# Reading a Helical Binder Against a PTS EIIB Type-3 Domain, Mutation by Mutation

The target is a PTS EIIB type-3 domain-containing protein from Bacillota. Both the structures and the effects on binding described here are computed, not measured: each call rests on how a structure prediction model scored the interface.

Target sequence: MKILLACNLGMSTSLLVEKIKEEAKKKNIDAEVDAVPFDKVALSVNQTDILLLGPQVRYLVNKFKDQFGDKIPVIEAMNMSDYALLKADNILRDAMDLYNKKK

Starting binder sequence: GEDRREFRRLIEELFDATEEFNRMVEEGRGGDREAIRDYFRRYSRLLQRLLRLLRRRRREGEEVPEFYDAAIADAIIFMLRMARILRRR

The predicted pose of the binder on its target:
Amino acid sequence: MKILLACNLGMSTSLLVEKIKEEAKKKNIDAEVDAVPFDKVALSVNQTDILLLGPQVRYLVNKFKDQFGDKIPVIEAMNMSDYALLKADNILRDAMDLYNKKK
Amino acid sequence: GEDRREFRRLIEELFDATEEFNRMVEEGRGGDREAIRDYFRRYSRLLQRLLRLLRRRRREGEEVPEFYDAAIADAIIFMLRMARILRRR
């Protein structure tokens, strides 16, 4: 599966991508994890199962659900505290819970 | 403890300001140079508070979690992006 993070990109995003990859390995989840600037999401939608928005672009959740919801099963904003403290286990858990509900 | 709560308040303020700025630009108000200058000043003050928090932890010999450095780097990156917008004609 593919997990895509969309935000302003920076050091927090880079570290978080790496930590989510590590958590997925620990849980035996075969996941490709990547990040893009929030204004470039449209270029990646055809291959994305889970789109996670950074807290800086949380206001785009409904817009992206309207635009991409028929192609991306899960579109959600990350919890601000989890993002800020790099809590990849919480972020991955919440994303997977939503993804499994869509089955 | 108290340093983690202060960090959390500062980073929440930074994310709220960033969301406001991104929404302003998305709504077509990215040409409002006075508003951009105000966001830049707000970010600068928040970055100074983060740096003071970091200096205090170092003076007290405390471990500095990596999310402190990440937050400071993010604030600097975003301020540089705002500065670039202010220089455009």
């Amino acid at each position: 599966m593919k997990i895509l993070l969309a935000c302003n990109l920076g050091m927090s995003t880079s570290l978080l991508v790496e930590k989510i990859k590590e958590e997925a390995k620990k849980k035996n989840i075969d996941a490709e994890v990547d990040a893009v600037p929030f204004d470039k999401v449209a270029l990646s939608v055809n291959q994305t199962d889970i789109l996670l928005l950074g807290p800086q672009v949380r206001y785009l959740v409904n817009k992206f659900k309207d635009q991409f919801g028929d192609k991306i099963p899960v579109i959600e904003a990350m919890n601000m505290s989890d993002y800020a403290l790099l809590k990849a286990d919480n972020i991955l858990r919440d994303a997977m819970d939503l993804y499994n509900k869509k089955k | 403890g108290e340093d983690r709560r202060e960090f959390r308040r500062l980073i929440e303020e930074l994310f709220d300001a960033t969301e406001e700025f991104n929404r302003m630009v998305e709504e077509g108000r990215g040409g409002d140079r006075e508003a951009i200058r105000d966001y830049f000043r707000r970010y600068s003050r928040l970055l100074q508070r983060l740096l003071r928090l970091l200096r205090r932890r170092r003076r007290e010999g405390e471990e500095v979690p990596e999310f402190y450095d990440a937050a400071i780097a993010d604030a600097i990156i975003f301020m540089l992006r705002m500065a670039r917008i202010l220089r455009r004609r």

## I11A, E12M and R23Q

Three mutations go into helix 1 of the starting design, which is the first lead: Ile11 becomes alanine, Glu12 methionine and Arg23 glutamine. Is the I11A, E12M, R23Q variant predicted to be the better binder here?

No, it is predicted to be worse, and by a wide margin. In the lead, the binder's Ile11 rests against the target's Ala84, Glu12 against Met80 and Arg23 against Tyr59. The model cannot place the variant dependably, so there are no new contacts to compare. Alanine is much smaller than isoleucine, so lost bulk beside Ala84 may contribute, but the three mutations came together and none can be singled out. The starting design remains the lead.

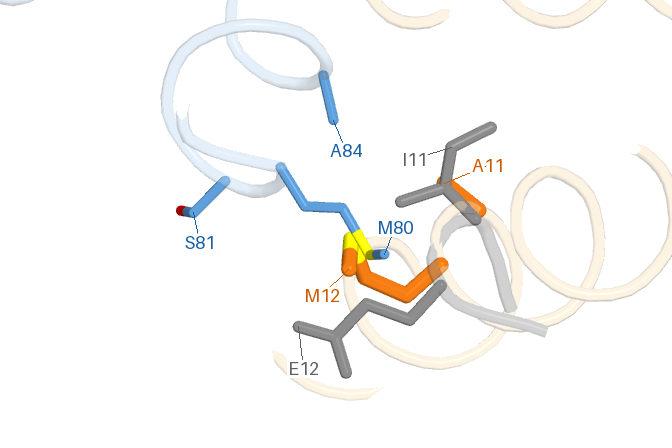
Close-up of E12M and I11A, with the variant laid onto the earlier design's pose: old side chains gray, new ones orange, and target residues Met80, Ser81 and Ala84 blue. In every panel, a dashed line is a polar contact in that particular model; some don't hold up in repeat predictions, and the text doesn't count them.

## F15E, D16T, N22D and A71P

Now four mutations are made to the starting design: F15E, D16T and N22D in helix 1, and A71P in helix 3. Does this combination strengthen the binding of the binder to the target?

No, binding is predicted to get much weaker. The binder's Phe15 lies among the target's Pro55, Gln56, Met80, Tyr83 and Ala84. Asp16 forms a salt bridge with Arg58, and Asn22 hydrogen-bonds to Asn8 and to the backbone of Gln56, while also touching Phe38 and Tyr59. Ala71 only grazes Ser12. Once again the variant gets no reliable placement. Glu15 would put a charge where an aromatic ring met mostly nonpolar neighbours, a plausible part of the problem, though four simultaneous mutations hide their separate shares. The lead is unchanged.

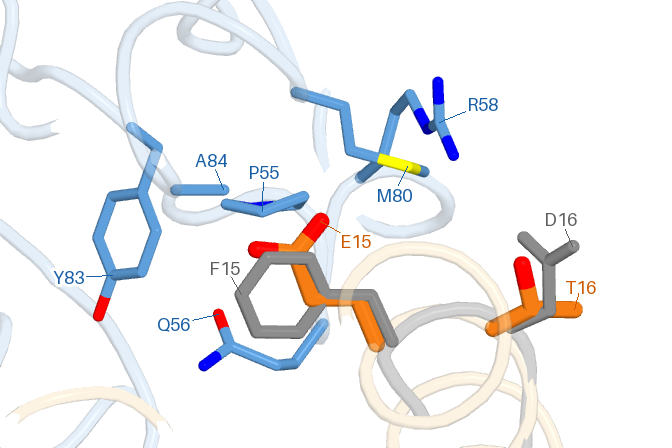
Close-up of F15E and D16T, with the variant laid onto the earlier design's pose, beside target residues Pro55, Gln56, Arg58, Met80, Tyr83 and Ala84.

## F67A, D69R and A71Q

Helix 3 takes all three mutations this time: Phe67 becomes alanine, Asp69 arginine and Ala71 glutamine. Is complex formation with the target favoured or disfavoured by F67A, D69R and A71Q?

Favoured, according to the prediction. Ala67 still lies against the target's Leu85 and Leu86, as the larger phenylalanine did. Residue 69 has no steady contact with the target before or after. The clearest change is at position 71, where Gln71 rests on Ala84 and its side chain hydrogen-bonds to the backbone of Tyr83 and Ala84. Elsewhere, the binder's Arg81 loses its hydrogen bond to the backbone of Leu9. The new polar contacts may outweigh that loss, though the gain belongs to the trio as a whole. All three mutations are carried forward in the new lead.

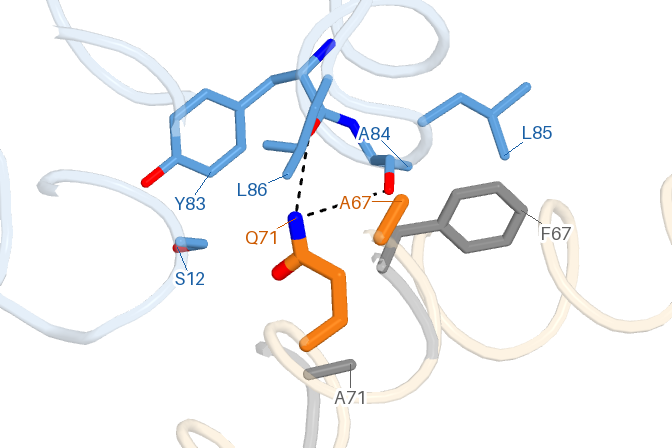
Close-up of F67A and A71Q beside target residues Ser12, Tyr83, Ala84, Leu85 and Leu86.

## Q71M

One mutation is made to the current lead: the new Gln71 in helix 3 becomes methionine. Could I trouble you to assess whether Q71M turns this binder into a better or a worse binder?

A much worse binder, by prediction. Gln71 had reached the backbone of the target's Tyr83 and Ala84 with hydrogen bonds; Met71 makes only slight contact with Ser12 and Ala84. Over in helix 1, the binder's Glu19 also loses its hydrogen bond to the backbone of Tyr59. Methionine's side chain is similar in length but cannot replace glutamine's hydrogen bonds, which probably accounts for some of the drop. Gln71 stays in the lead.

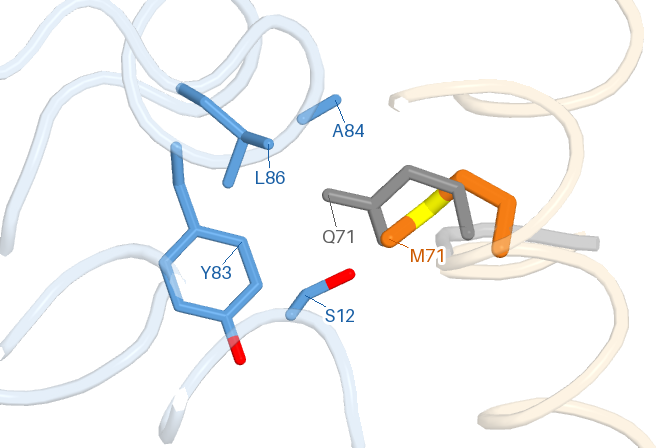
Close-up of Q71M beside target residues Ser12, Tyr83, Ala84 and Leu86.

## E12D

Glu12, in helix 1 of the current lead, is shortened to aspartate, keeping its negative charge. For the E12D variant, what is the direction of any change in binding to the target?

Sharply downward: binding is predicted to deteriorate. In the lead, Glu12 rests against the target's Met80, and its side chain hydrogen-bonds to the backbone of Ser81. The model finds no dependable placement for the variant, so the fate of those contacts is unclear. Since the charge is the same, the shorter reach of aspartate is the likelier difference, though that is an inference. Glu12 is kept.

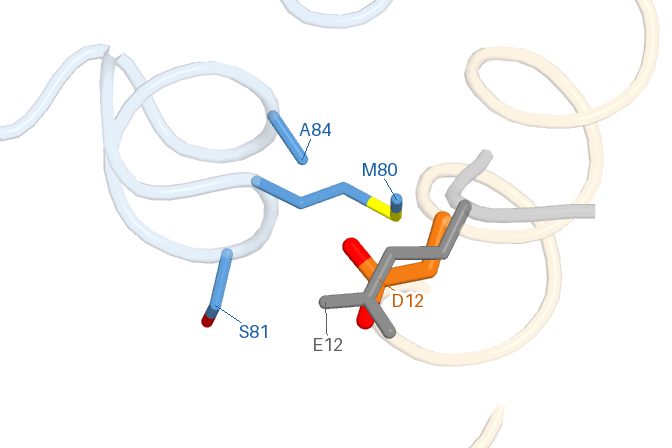
Close-up of E12D, with the variant laid onto the earlier design's pose, beside target residues Met80, Ser81 and Ala84.

## E12L, E19D and Q71D

Three mutations are made to the current lead: E12L and E19D in helix 1, and Q71D in helix 3. Is this set deleterious to binding of the target?

Yes, strongly deleterious by prediction. Besides the contacts of Glu12 and Gln71 already described, the lead has Glu19 lying against the target's Gln56, Arg58 and Tyr59, with a salt bridge to Arg58 and a side-chain hydrogen bond to the backbone of Tyr59. The variant's placement is too uncertain to say which of these survive. Aspartate is shorter than both glutamate and glutamine, so reach may suffer at positions 19 and 71, but the variant does not separate the three effects. The lead stands.

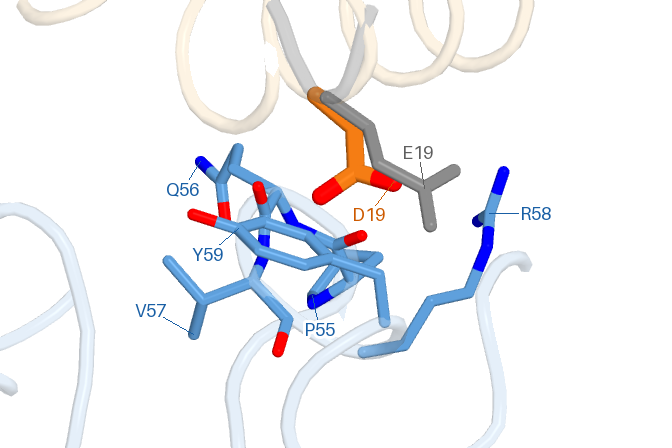
Close-up of E19D, with the variant laid onto the earlier design's pose, beside target residues Pro55, Gln56, Val57, Arg58 and Tyr59.

## N22D, Y68L and Q71L

The current lead next receives N22D in helix 1 together with Y68L and Q71L in helix 3. Is the N22D, Y68L, Q71L variant predicted to be the better binder here?

No, it is predicted to be far worse. Before the change, the binder's Asn22 hydrogen-bonds to the target's Asn8 and to the backbone of Gln56, and rests against Tyr59. Tyr68 has only a light touch on Leu85, while Gln71 holds the backbone of Tyr83 and Ala84. No trustworthy set of new contacts emerges. Leucine, like methionine, has no side-chain group to hydrogen-bond with, so Leu71 is a reasonable suspect, but not an isolated one. None of the three is carried forward.

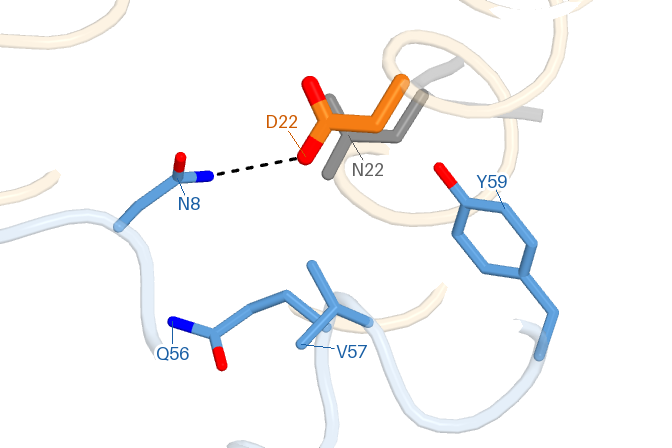
Close-up of N22D beside target residues Asn8, Gln56, Val57 and Tyr59.

## F15Y, E19Q and Y68V

Two mutations in helix 1, F15Y and E19Q, join Y68V in helix 3. Does the combination strengthen the binding of the current lead to the target?

No, the prediction is much weaker binding. Phe15 sits among the target's Pro55, Gln56, Met80, Tyr83 and Ala84; Glu19 pairs with Arg58; Tyr68 lies at the edge, near Leu85. The variant's pose is not settled enough to compare. Glutamine has no charge with which to keep the salt bridge to Arg58, and that may matter, yet the added hydroxyl of Tyr15 or the smaller Val68 could be involved too. The lead is unchanged.

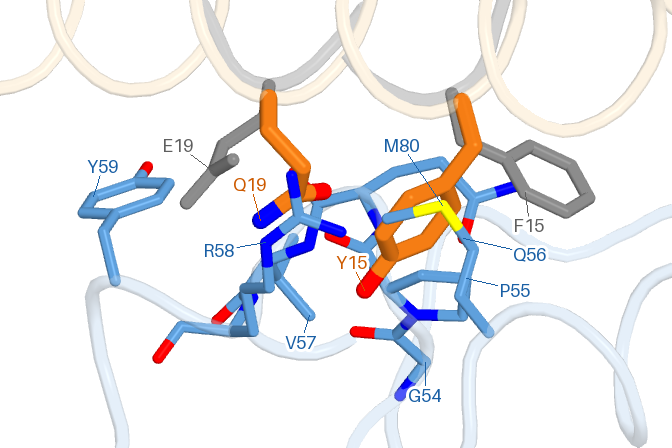
Close-up of F15Y and E19Q, with the variant laid onto the earlier design's pose, beside target residues Gly54, Pro55, Gln56, Val57, Arg58, Tyr59 and Met80.

## E12D, F15V, D16L and E66M

E12D returns, now with F15V and D16L in helix 1 and E66M in helix 3. Is complex formation with the target favoured or disfavoured by these four mutations to the current lead?

Disfavoured, and heavily so in the prediction. Here the new contacts can be read. Asp12 still rests against the target's Met80 but loses the hydrogen bond to the backbone of Ser81. Val15 keeps Pro55, Gln56 and Met80 but not Tyr83 or Ala84. Leu16 only skims Arg58, and Met66 keeps Leu15 but not the salt bridge to Lys19. The binder's Glu19 also loses its bond to the backbone of Tyr59. Two lost salt bridges are a likely part of the cost, but E12D alone already scored far worse. The lead stays as it was.

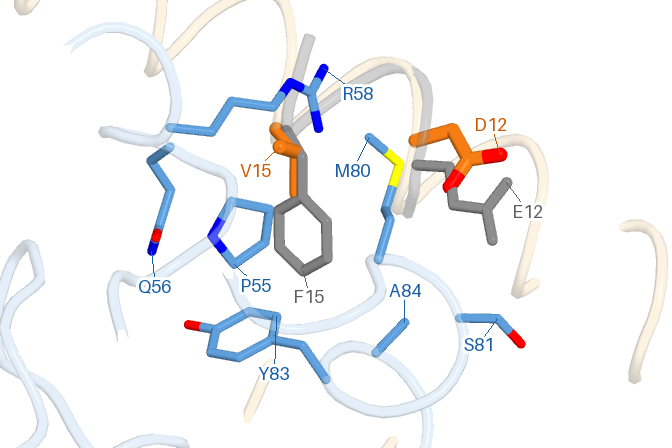
Close-up of F15V and E12D beside target residues Pro55, Gln56, Arg58, Met80, Ser81, Tyr83 and Ala84.

## D16S, T18N and A73L

The current lead takes D16S and T18N in helix 1, and A73L in helix 3. Could I trouble you to assess whether this set turns it into a better or a worse binder?

A far worse binder, as predicted. Ser16 has no steady contact with the target, whereas Asp16 had a salt bridge with Arg58. Asn18 stays against Gln56 and even adds a hydrogen bond to Asn8, and Leu73 still meets Met11 as alanine did. The uncharged serine cannot pair with Arg58, which is the plainest loss, though the larger Leu73 may also play a part. All three mutations are dropped.

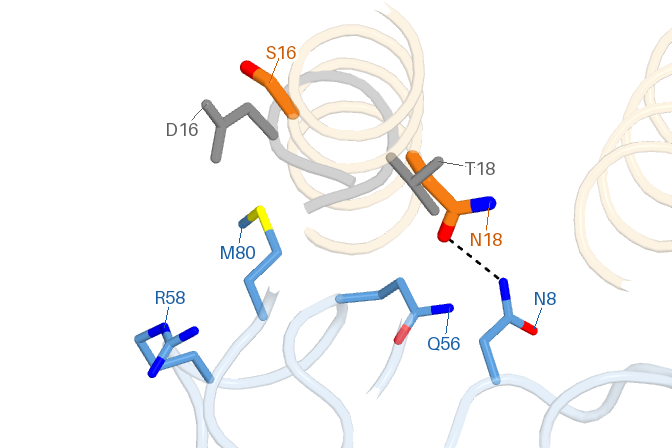
Close-up of T18N and D16S beside target residues Asn8, Gln56, Arg58 and Met80.

## R23I

Arg23, in helix 1 of the current lead, becomes isoleucine. For the R23I variant, what is the direction of any change in binding to the target?

Upward: binding is predicted to improve. Both the old and the new side chain lie against the target's Tyr59, so the listed contacts do not explain the gain. An uncharged side chain may simply suit this aromatic neighbour better than arginine does. Ile23 is carried forward in the new lead.

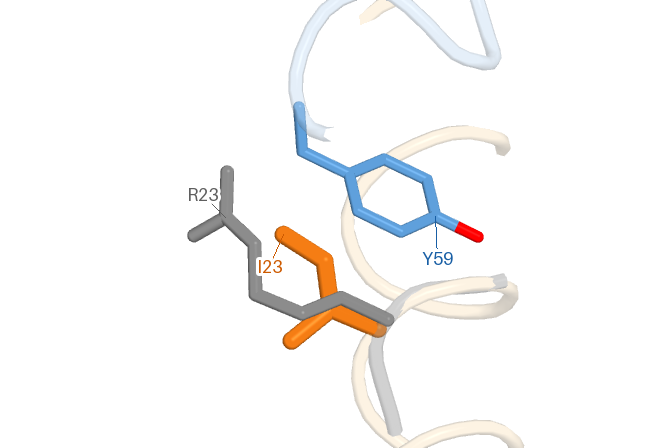
Close-up of R23I beside target residue Tyr59.

## I72L

In helix 3 of the current lead, Ile72 becomes leucine, a side chain of the same size with a different branching pattern. Is I72L deleterious to binding of the target?

No, it is predicted to be neutral. Neither side chain has a steady contact with the target, which fits the absence of any real change. The lead keeps Ile72.

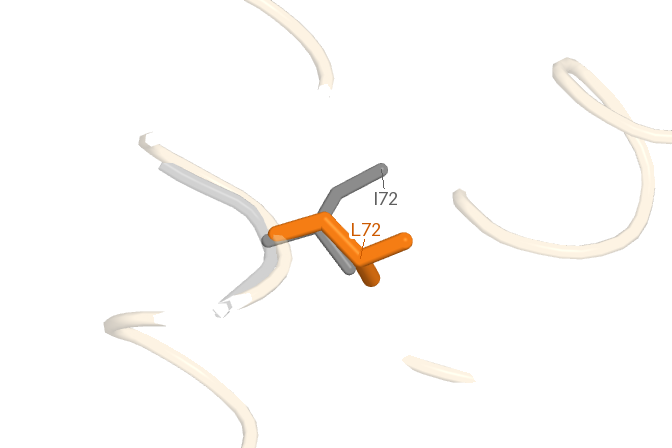
Close-up of I72L, where no target residue is close enough to be drawn.

## R8V, E19N, I23Q and E26G

Four positions in helix 1 change together: Arg8 becomes valine, Glu19 asparagine, Ile23 glutamine and Glu26 glycine. Is this variant of the current lead predicted to be the better binder here?

Yes, it is predicted to be better. Val8 keeps the target's Ser81 and adds Leu85. Asn19 gives up the salt bridge to Arg58, yet still rests against Gln56, Arg58 and Tyr59; its side chain hydrogen-bonds to the backbone of Arg58 and Tyr59, and its own backbone bonds with that of Gln56. Gln23 remains against Tyr59. Gly26 loses a salt bridge to Lys63, while the backbone of the binder's Asn22 gains a hydrogen bond to Tyr59. The new hydrogen bonds may repay the lost charge pairs, but the credit is shared by four mutations. All four enter the new lead.

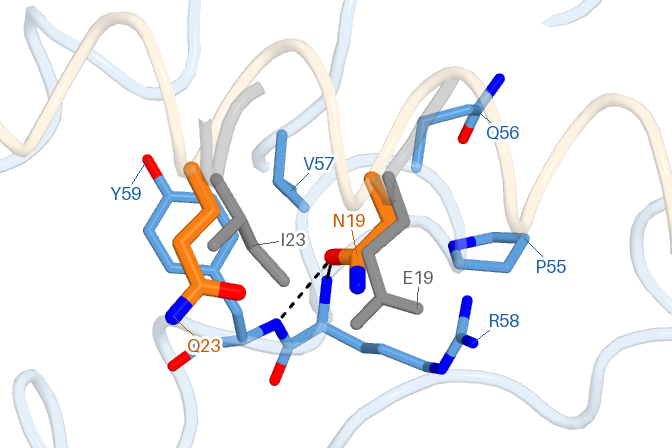
Close-up of E19N and I23Q beside target residues Pro55, Gln56, Val57, Arg58 and Tyr59.

## V8I, N19F and Q23A

Three of those helix 1 positions change again, with V8I, N19F and Q23A. Does the combination strengthen the binding of the current lead to the target?

No, binding is predicted to get much weaker. Ile8 keeps the target's Ser81 and Leu85. Phe19 still lies against Gln56, Arg58 and Tyr59, but every hydrogen bond made by Asn19 is gone. Ala23 has only a faint contact with Tyr59, and the binder's Asn22 moves off Phe38. Phenylalanine's side chain cannot hydrogen-bond as asparagine's does, a likely factor, though the smaller Ala23 may add to it. The lead is unchanged.

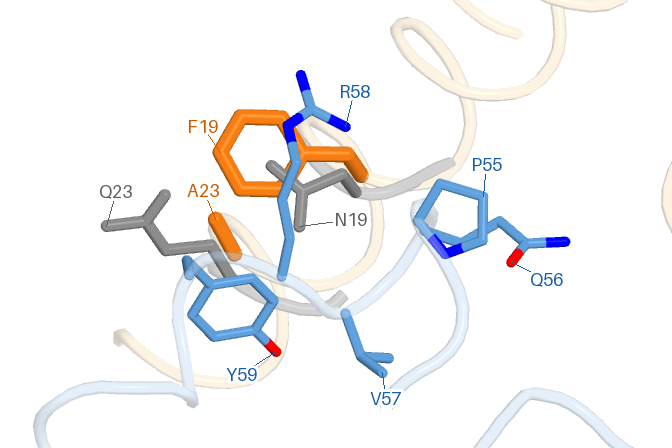
Close-up of N19F and Q23A beside target residues Pro55, Gln56, Val57, Arg58 and Tyr59.

## E12M

Glu12 in helix 1 of the current lead becomes methionine, this time with no other mutation. Is complex formation with the target favoured or disfavoured by E12M?

Neither; formation is predicted to be about the same. Met12 loses the hydrogen bond to the backbone of the target's Ser81, but it rests against both Met80 and Ser81. Its long, nonpolar side chain probably makes up for the lost polar contact. The lead retains Glu12.

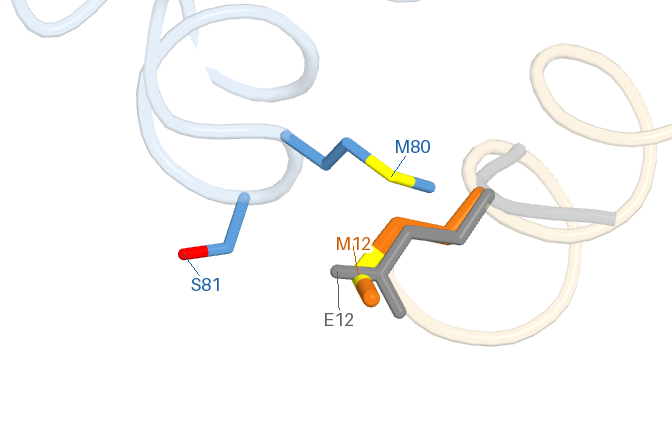
Close-up of E12M beside target residues Met80 and Ser81.

## A73H

Ala73, in helix 3 of the current lead, becomes histidine. Could I trouble you to assess whether A73H turns this binder into a better or a worse binder?

Neither; it is predicted to stay comparable. Ala73 only brushes the target's Met11, and the larger His73 rests against it more fully. That extra contact brings no predicted gain, and the contacts do not say why. Ala73 stays.

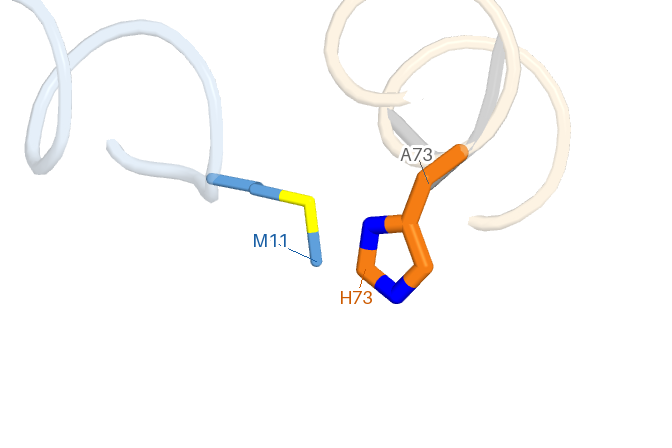
Close-up of A73H beside target residue Met11.

## The overall best

The best design is the lead that emerged with R8V, E19N, I23Q and E26G. Relative to the start it carries R8V, E19N, R23Q, E26G, F67A, D69R and A71Q, and it is predicted to be a far better binder than the starting design.

Final binder sequence: GEDRREFVRLIEELFDATNEFNQMVGEGRGGDREAIRDYFRRYSRLLQRLLRLLRRRRREGEEVPEAYRAQIADAIIFMLRMARILRRR

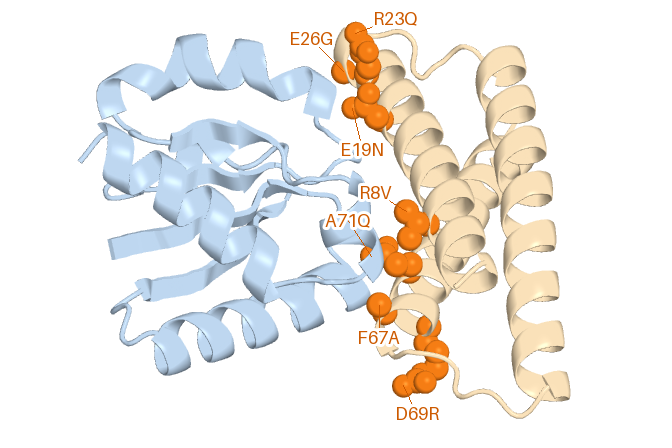
The whole final complex, with the target pale blue, the binder pale orange, and the side chains that differ from the start shown as orange spheres.

## What this target wants from a binder

The predictions favor two helices that combine nonpolar contact with well-placed polar groups. In helix 1, Phe15 sits among the target's Pro55, Gln56, Met80, Tyr83 and Ala84. Glutamate, tyrosine and valine there all appeared in much weaker variants, always with other mutations, so keeping phenylalanine is prudent rather than proven. The same caution applies to Ile11 beside Ala84, to Asp16, which pairs with Arg58, and to Asn22, which bonds with Asn8 and the Gln56 backbone.

Position 12 wants reach more than charge: alone, aspartate is predicted to be far worse, while methionine matches glutamate. Position 19 favors a side chain that can bond to the backbone of Arg58 and Tyr59. Asparagine does so in the best design, although its benefit was never isolated. Position 23, against Tyr59, seems to prefer an uncharged side chain: isoleucine improved on arginine by itself, and glutamine serves in the best design.

In helix 3, Gln71 is the clearest lesson. Its side chain bonds to the backbone of Tyr83 and Ala84, and replacing it with methionine alone is predicted to cost a great deal. Glu66, facing Lys19, and Asp74, which bonds to Ser12 and the backbone of Met11 and Ser12, also look worth keeping, though Glu66 was changed only within a group and Asp74 not at all. Positions 72 and 73 tolerated leucine and histidine respectively, with no predicted gain.

What to avoid, then, is trading a side chain that bonds to the target's backbone for one that only fills space, shortening Glu12, or removing the acidic partners of Arg58 and Lys19 without a replacement contact. Asn19 shows that a salt bridge can be given up when other bonds take its place, at least in the model's view.